Student: How can a binder cover a patch where aromatic rings and prolines lie among acidic side chains that would rather stay in water? That is the problem posed by this site on a THAP4-like heme-binding beta-barrel domain-containing protein from Pseudomonadota.

The target is: MFTLDQFRQLAFLQGRWTGDGPDGTPFFEEYAFVDASTLRSTRYADARFAEATDSSTVAFADGIVTSTWNGFSWRASAIGADAAAFEPVEAPSAFSWSRGPDDTLEVVQRWSDDQGRPQQYTLVLRRIRD

The starting minibinder, 87 residues long, is: SMTVEELIELLERMRRAFRRVLREKGGDDAVELRILIRMIEVVIKVLKRYGDNESLDRFDQIDPPFRSVLIMLVKRFSEKYGLNFFQ

Modelled complex:
Amino acid sequence: MFTLDQFRQLAFLQGRWTGDGPDGTPFFEEYAFVDASTLRSTRYADARFAEATDSSTVAFADGIVTSTWNGFSWRASAIGADAAAFEPVEAPSAFSWSRGPDDTLEVVQRWSDDQGRPQQYTLVLRRIRD
Amino acid sequence: SMTVEELIELLERMRRAFRRVLREKGGDDAVELRILIRMIEVVIKVLKRYGDNESLDRFDQIDPPFRSVLIMLVKRFSEKYGLNFFQ
Repeated sequence: MFTLDQFRQLAFLQGRWTGDGPDGTPFFEEYAFVDASTLRSTRYADARFAEATDSSTVAFADGIVTSTWNGFSWRASAIGADAAAFEPVEAPSAFSWSRGPDDTLEVVQRWSDDQGRPQQYTLVLRRIRD
Repeated sequence: SMTVEELIELLERMRRAFRRVLREKGGDDAVELRILIRMIEVVIKVLKRYGDNESLDRFDQIDPPFRSVLIMLVKRFSEKYGLNFFQ
């Protein structure tokens, strides 16, 4: 069970970020609290952050922190001031955020292949100054 | 090679077939079938957004675990339920 104050430790995510997707295509993402108990992730088409192309939410309710995206769902297992981890509820992978050096953010996804072998993919995001 | 429109039609056929399987035979597979169906829906959404004839490369904006898990689940449940989408 989490407190609201523990949920609000996700503040390390706030801001605008860019990274390279698996194919080298840059992407643009913003994290912002939209109220005291909801953090929104918004994907943007380009560095102008004008056209939203996708979104997800992380929400606190009744001691539970839930991430939702396109009908997939995750539950937080750990939240701290510089990292957070989410386990799948109805989703194809687990994921985590952690702050890295030089104002970076690491996003790690973990899943198992069809032989049960653990697999991992890491995105490194860089903060964009306003 | 397949056009974006042909790929979307294939995915729609898969979506309908797996929805039927979920409704009629789901059982212990229900959670993974729901995940599979939603993954297909996301791919269709992405393809429709980037659906000019140049745009299949933008499919790669879907994370590698998503693509890998999607392919795995399509193969598994097509084999298990005797479905063939590539006639």

Tutor: Every structure and binding effect here is computed, not measured. Binder helix 2 lies along target N70 to F72 and E90 to P92. Helix 4 reaches target F72, W111 and Y121, and binder D63, in the preceding loop, hydrogen-bonds to target Q109.

Student: What happens with R38I, R49N, D60K and M72K?

Tutor: That step scores far below the start, which remains the baseline. Binder R38 originally rests on target G71 and F72, and M72 on target D113 and D114, while R49 and D60 only graze the surface. The variant cannot be placed reliably, so the contacts do not identify a cause.

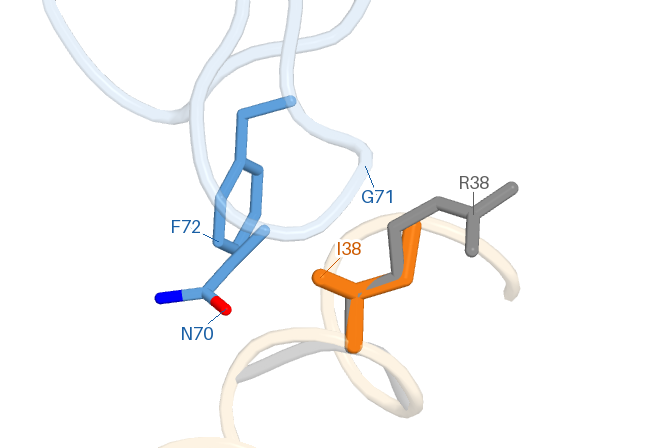
R38I is overlaid on the earlier pose near target N70, G71 and F72, with the old side chain gray, the new one orange and target residues blue. Dashes in these pictures mark polar contacts in a single prediction; only those that persist from model to model count as bonds in the text.

Student: And M39S with F66I?

Tutor: The pair is expected to enhance affinity and becomes the baseline. In helix 2, M39 lies against target F72 and P92, whereas serine just brushes F72. In helix 4, isoleucine keeps the phenylalanine's contacts with target W69 and F72. Elsewhere some contacts go, but binder V31 gains target E90 and P64 gains target W111. Less bulk around F72 may let the helices settle better, though neither change is tested alone.

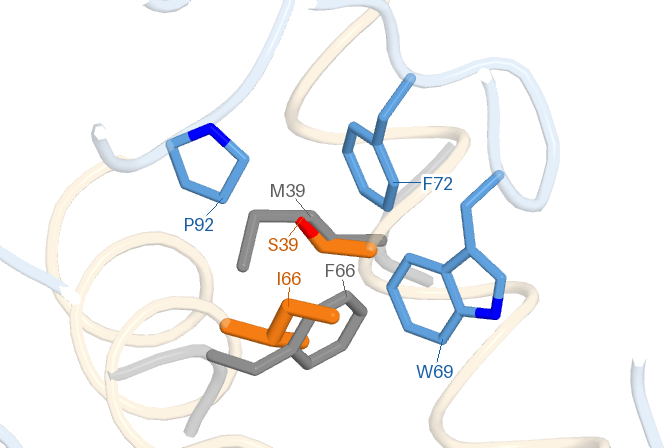
F66I and M39S are shown with target W69, F72 and P92.

Student: What about R38K and Q61D?

Tutor: They score about level with the baseline and are not kept. Lysine reproduces the arginine's hydrogen bond to the target G71 backbone and its salt bridge with E90. In helix 3, Q61 touches target D23, and aspartate puts a like charge there, with no evident net cost.

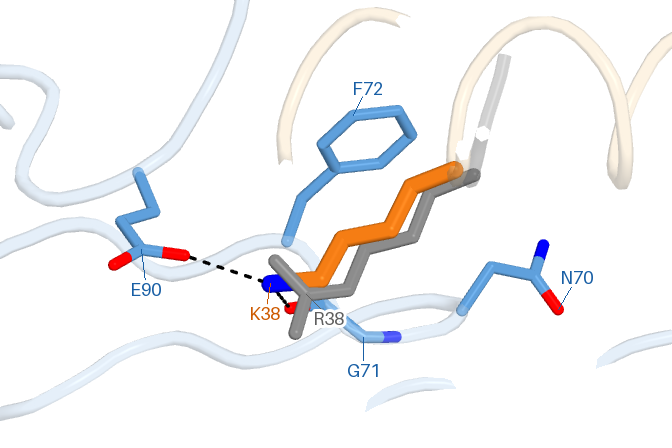
R38K appears beside target N70, G71, F72 and E90.

Student: How do I35Q, R38E, V69A and M72Q fare?

Tutor: The calculation strongly disfavors them. No dependable pose emerges, but in the baseline I35 covers target E90 to P92, V69 meets P92, and M72 meets D114. Making these binder residues polar or smaller could weaken the packing, and R38E puts an acid where arginine pairs with target E90. The blame cannot be divided.

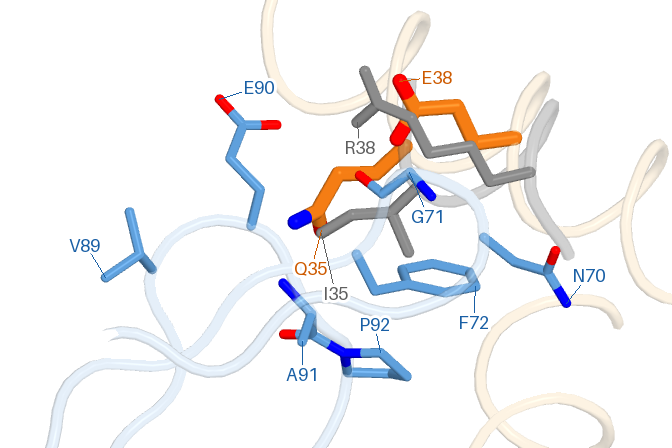
R38E and I35Q are drawn with target N70 to F72 and V89 to P92.

Student: What comes of V31K, S39A, L56E and M72R?

Tutor: This set is predicted to stabilize the complex, and all four changes carry forward. Lysine 31 keeps the valine's contact with target E90 and adds a hydrogen bond to the V89 backbone. Arginine 72 lies against target D114, as methionine does. Positive charge near these acids plausibly helps, although no change is isolated. A39 still only skims target F72, and position 56 makes no lasting contact. Binder D63 also gains a hydrogen bond to target Y121.

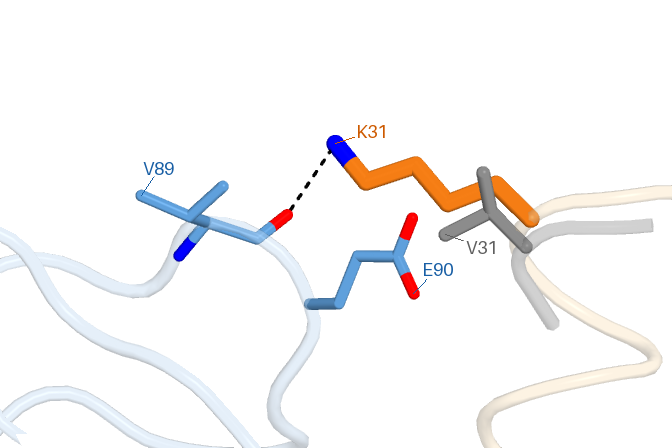
V31K is shown next to target V89 and E90.

Student: And K25A with L83F?

Tutor: Predicted affinity is essentially unchanged, so the baseline stays. Position 25 in helix 1 and position 83 in a loop have no steady hold on the target before or after.

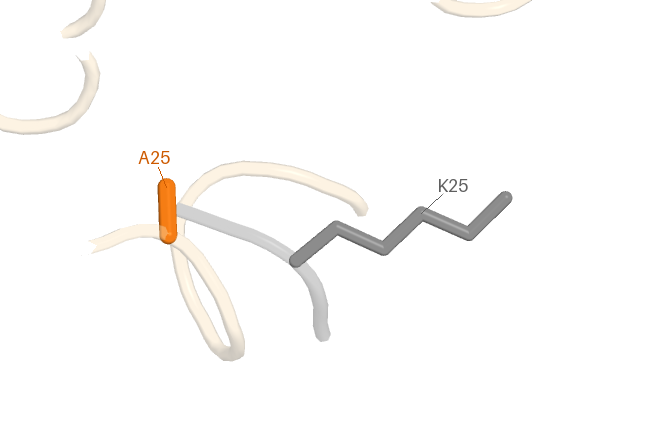
K25A is shown with no target residue near enough to draw.

Student: What do I35M and P64L do?

Tutor: They are expected to hurt, and are dropped. Methionine keeps the contacts with target E90 and A91, and leucine those with P22, W111 and Y121. However, binder D63 loses target Y121, even as R67 gains a salt bridge to target D23. The rigid proline at the start of helix 4 may help position its neighbor, but I35M could also contribute.

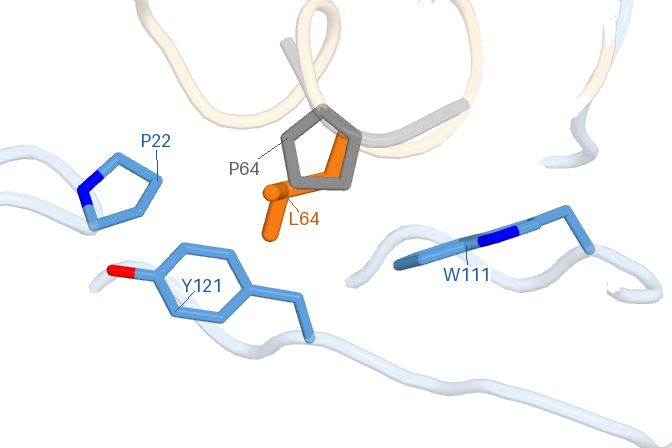
P64L sits among target P22, W111 and Y121.

Student: Suppose K25A comes with R38T instead.

Tutor: The calculation has no real preference, and the baseline holds. Position 25 remains off the interface. Threonine still touches target G71 and F72 but gives up the backbone hydrogen bond and the E90 salt bridge. Those bonds may be worth little, as often happens where water competes for them.

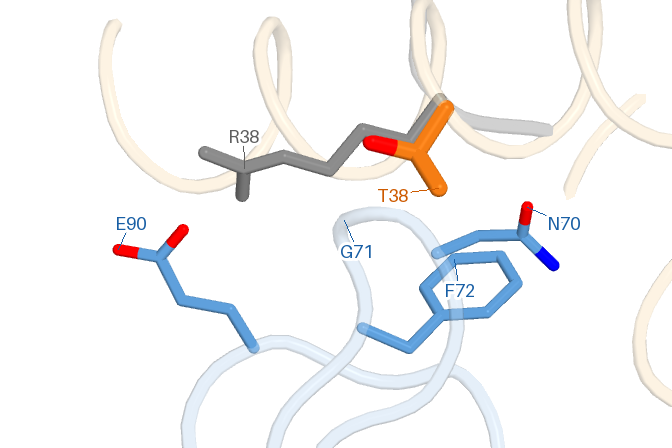
R38T is pictured with target N70, G71, F72 and E90.

Student: What about R34Q with R38N?

Tutor: This step also scores about even and is not adopted. Both binder arginines lose their salt bridges to target E90. Glutamine 34 still leans on that acid, and asparagine 38 keeps the G71 hydrogen bond and F72 contact. The bridges seem dispensable, at least with binder K31 nearby.

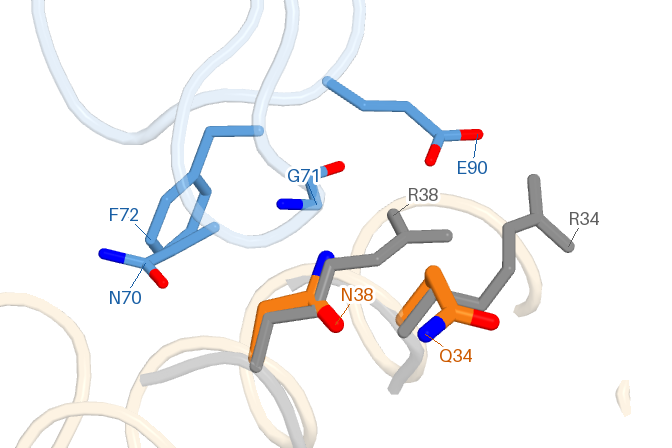
R38N and R34Q are shown near target N70, G71, F72 and E90.

Student: How about R34K, R49N, D63F and P65V?

Tutor: Together they are expected to reduce affinity sharply. Lysine 34 preserves the bridge to target E90, and valine 65 retains the proline's contacts with P92, S93 and W111. But N49 lets go of target T53, F63 loses the aspartate's hydrogen bonds to target Q109 and Y121, and the binder shifts. Phenylalanine cannot accept those bonds, making it a plausible, unproven cause.

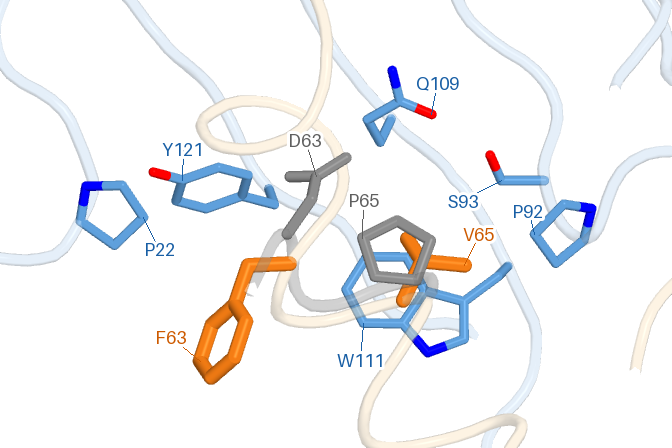
P65V and D63F appear with target P22, P92, S93, Q109, W111 and Y121.

Student: And I35A, R49S, I66T and R72V?

Tutor: That variant falls far below the baseline in the calculation. The original side chains touch target E90 and A91, T53, F72, and D114, respectively. Every replacement is smaller, and threonine brings a hydroxyl toward an aromatic patch. Packing may thin out in several places, though there is no trustworthy pose to check.

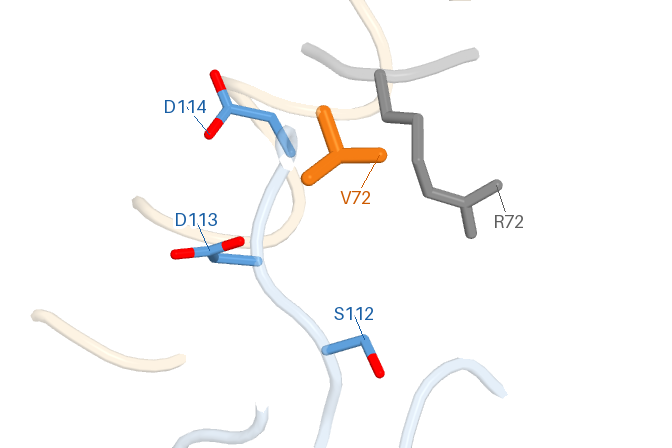
R72V is laid onto the earlier pose beside target S112, D113 and D114.

Student: What follows from K45W and D63Q?

Tutor: They are predicted to destabilize the complex greatly. In the baseline, binder K45 forms a salt bridge with target D54, which tryptophan cannot do. Glutamine can hydrogen-bond, but it is neutral and longer than aspartate, so it may fit target Q109 and Y121 poorly. With the pose uncertain, either change or both could be responsible.

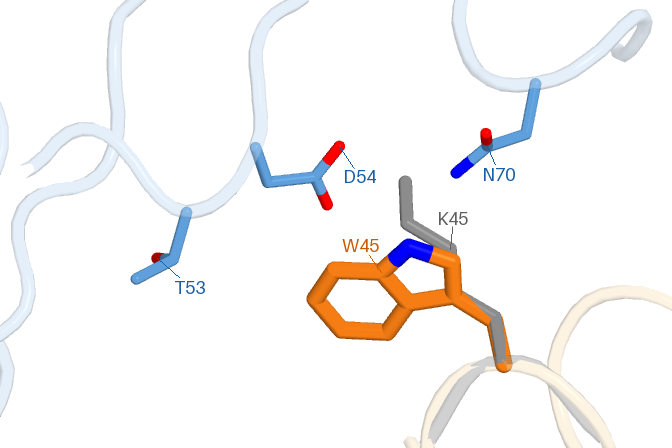
K45W is superimposed on the earlier pose near target T53, D54 and N70.

Student: What about R38I with R72Y?

Tutor: These are expected neither to help nor to hurt, so the baseline stands. Isoleucine stays against target G71 and F72 without the arginine's polar bonds, and tyrosine stays against D114. This suggests that R38I alone does not explain the first step. Binder D63 also loses target Y121 here, so that loss is probably not the whole story for I35M with P64L.

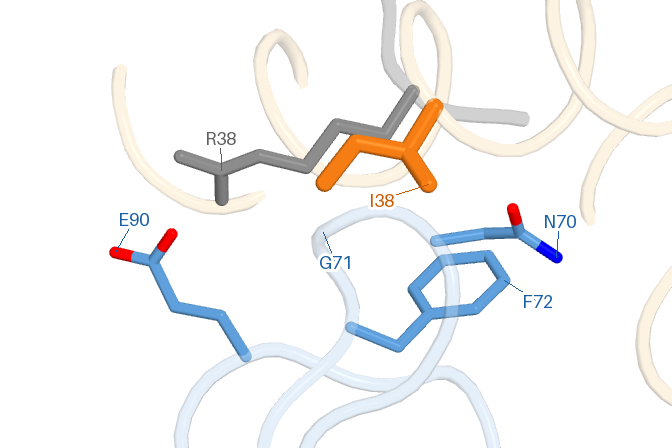
R38I is drawn alongside target N70, G71, F72 and E90.

Student: How do I35M, D63W, P64E and I71V compare?

Tutor: They are heavily disfavored by the calculation. Methionine 35 adds target P92 and valine 71 keeps D114, but tryptophan 63 finds no steady partner, and glutamate 64 holds only W111, losing P22 and Y121. The binder moves, and its K31 comes away from target V89 and E90. Disruption at positions 63 and 64 seems the likeliest reason.

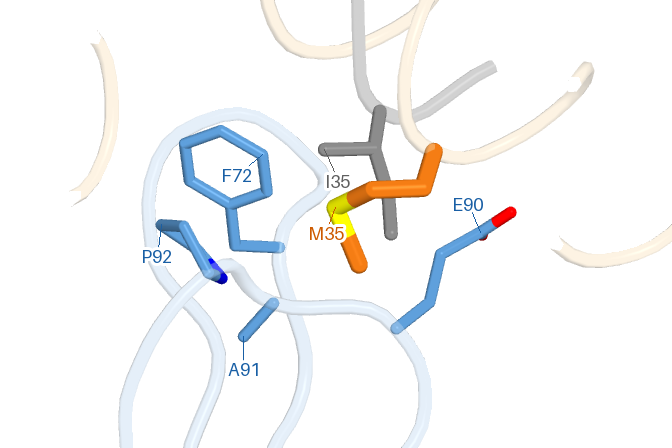
I35M is shown with target F72, E90, A91 and P92.

Student: And K31Y, R34A, A39V and R72V?

Tutor: Expect these to reduce affinity substantially. They remove positive side chains beside target E90 and D114 and add a branched one near F72. Positions 34 and 72 each lose their charge harmlessly in other steps, so K31Y, crowding at 39 or the combined loss may matter. Without a reliable pose, that remains open.

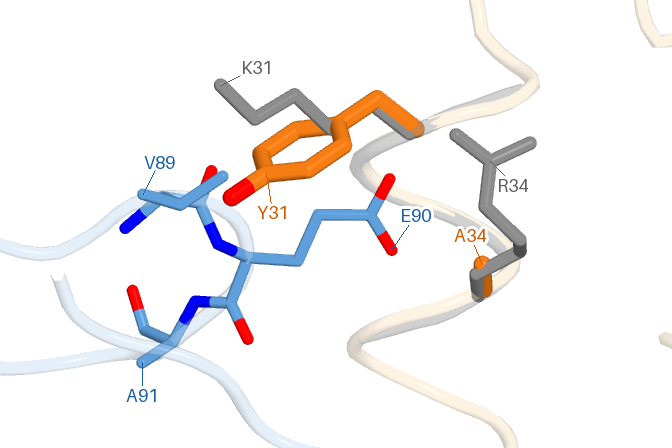
K31Y and R34A are overlaid on the earlier pose by target V89, E90 and A91.

Student: What happens with D63N, P65N, I66S and R72K?

Tutor: The step scores far below the baseline, with no convincing pose. Lysine conserves the charge near target D114, while asparagine 63 removes the charge facing Q109 and Y121. Binder P65 and I66 turn polar where they cover target P92, W111 and F72, which probably suits those rings poorly.

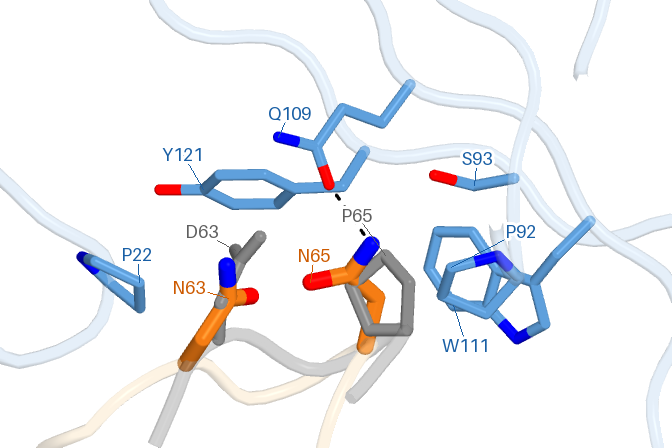
P65N and D63N are pictured with target P22, P92, S93, Q109, W111 and Y121.

Student: Which design comes out best overall?

Tutor: The one from the fifth step, carrying V31K, M39A, L56E, F66I and M72R. It scores far above the start, and its interface is predicted with confidence.

Its sequence is: SMTVEELIELLERMRRAFRRVLREKGGDDAKELRILIRAIEVVIKVLKRYGDNESEDRFDQIDPPIRSVLIRLVKRFSEKYGLNFFQ

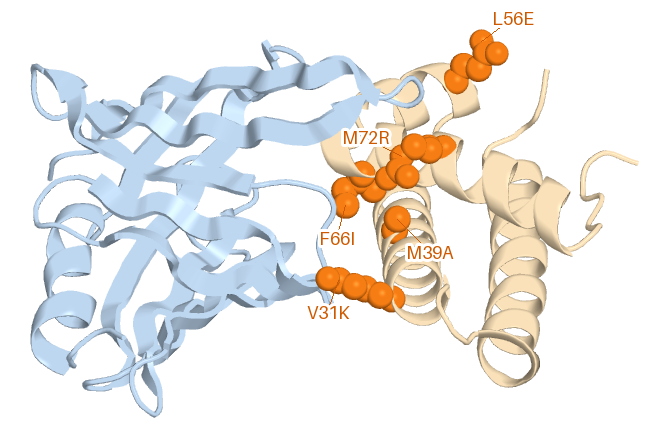
The final complex has the target in pale blue and the binder in pale orange, with side chains that differ from the start as orange spheres.

Student: So what does this target want from a binder?

Tutor: The predictions favor compact nonpolar side chains over its rings and loops: binder P64 and P65 on target W111, I66 on F72, V69 on P92, and I35 on E90 and A91, with a small residue at 39. They also favor aspartate at 63 facing target Q109 and Y121. Around these, the preferred design sets basic residues by target acids: K31 by E90, K45 by D54 and R72 by D114.

Position 38 accepts lysine, threonine, asparagine or isoleucine, 34 accepts glutamine, and 72 accepts tyrosine, so not every charge is needed. Because the changes come in groups, the warnings are inferences: avoid replacing D63 or the two prolines, putting a bulky ring at 45, or making several packing residues small or polar at once.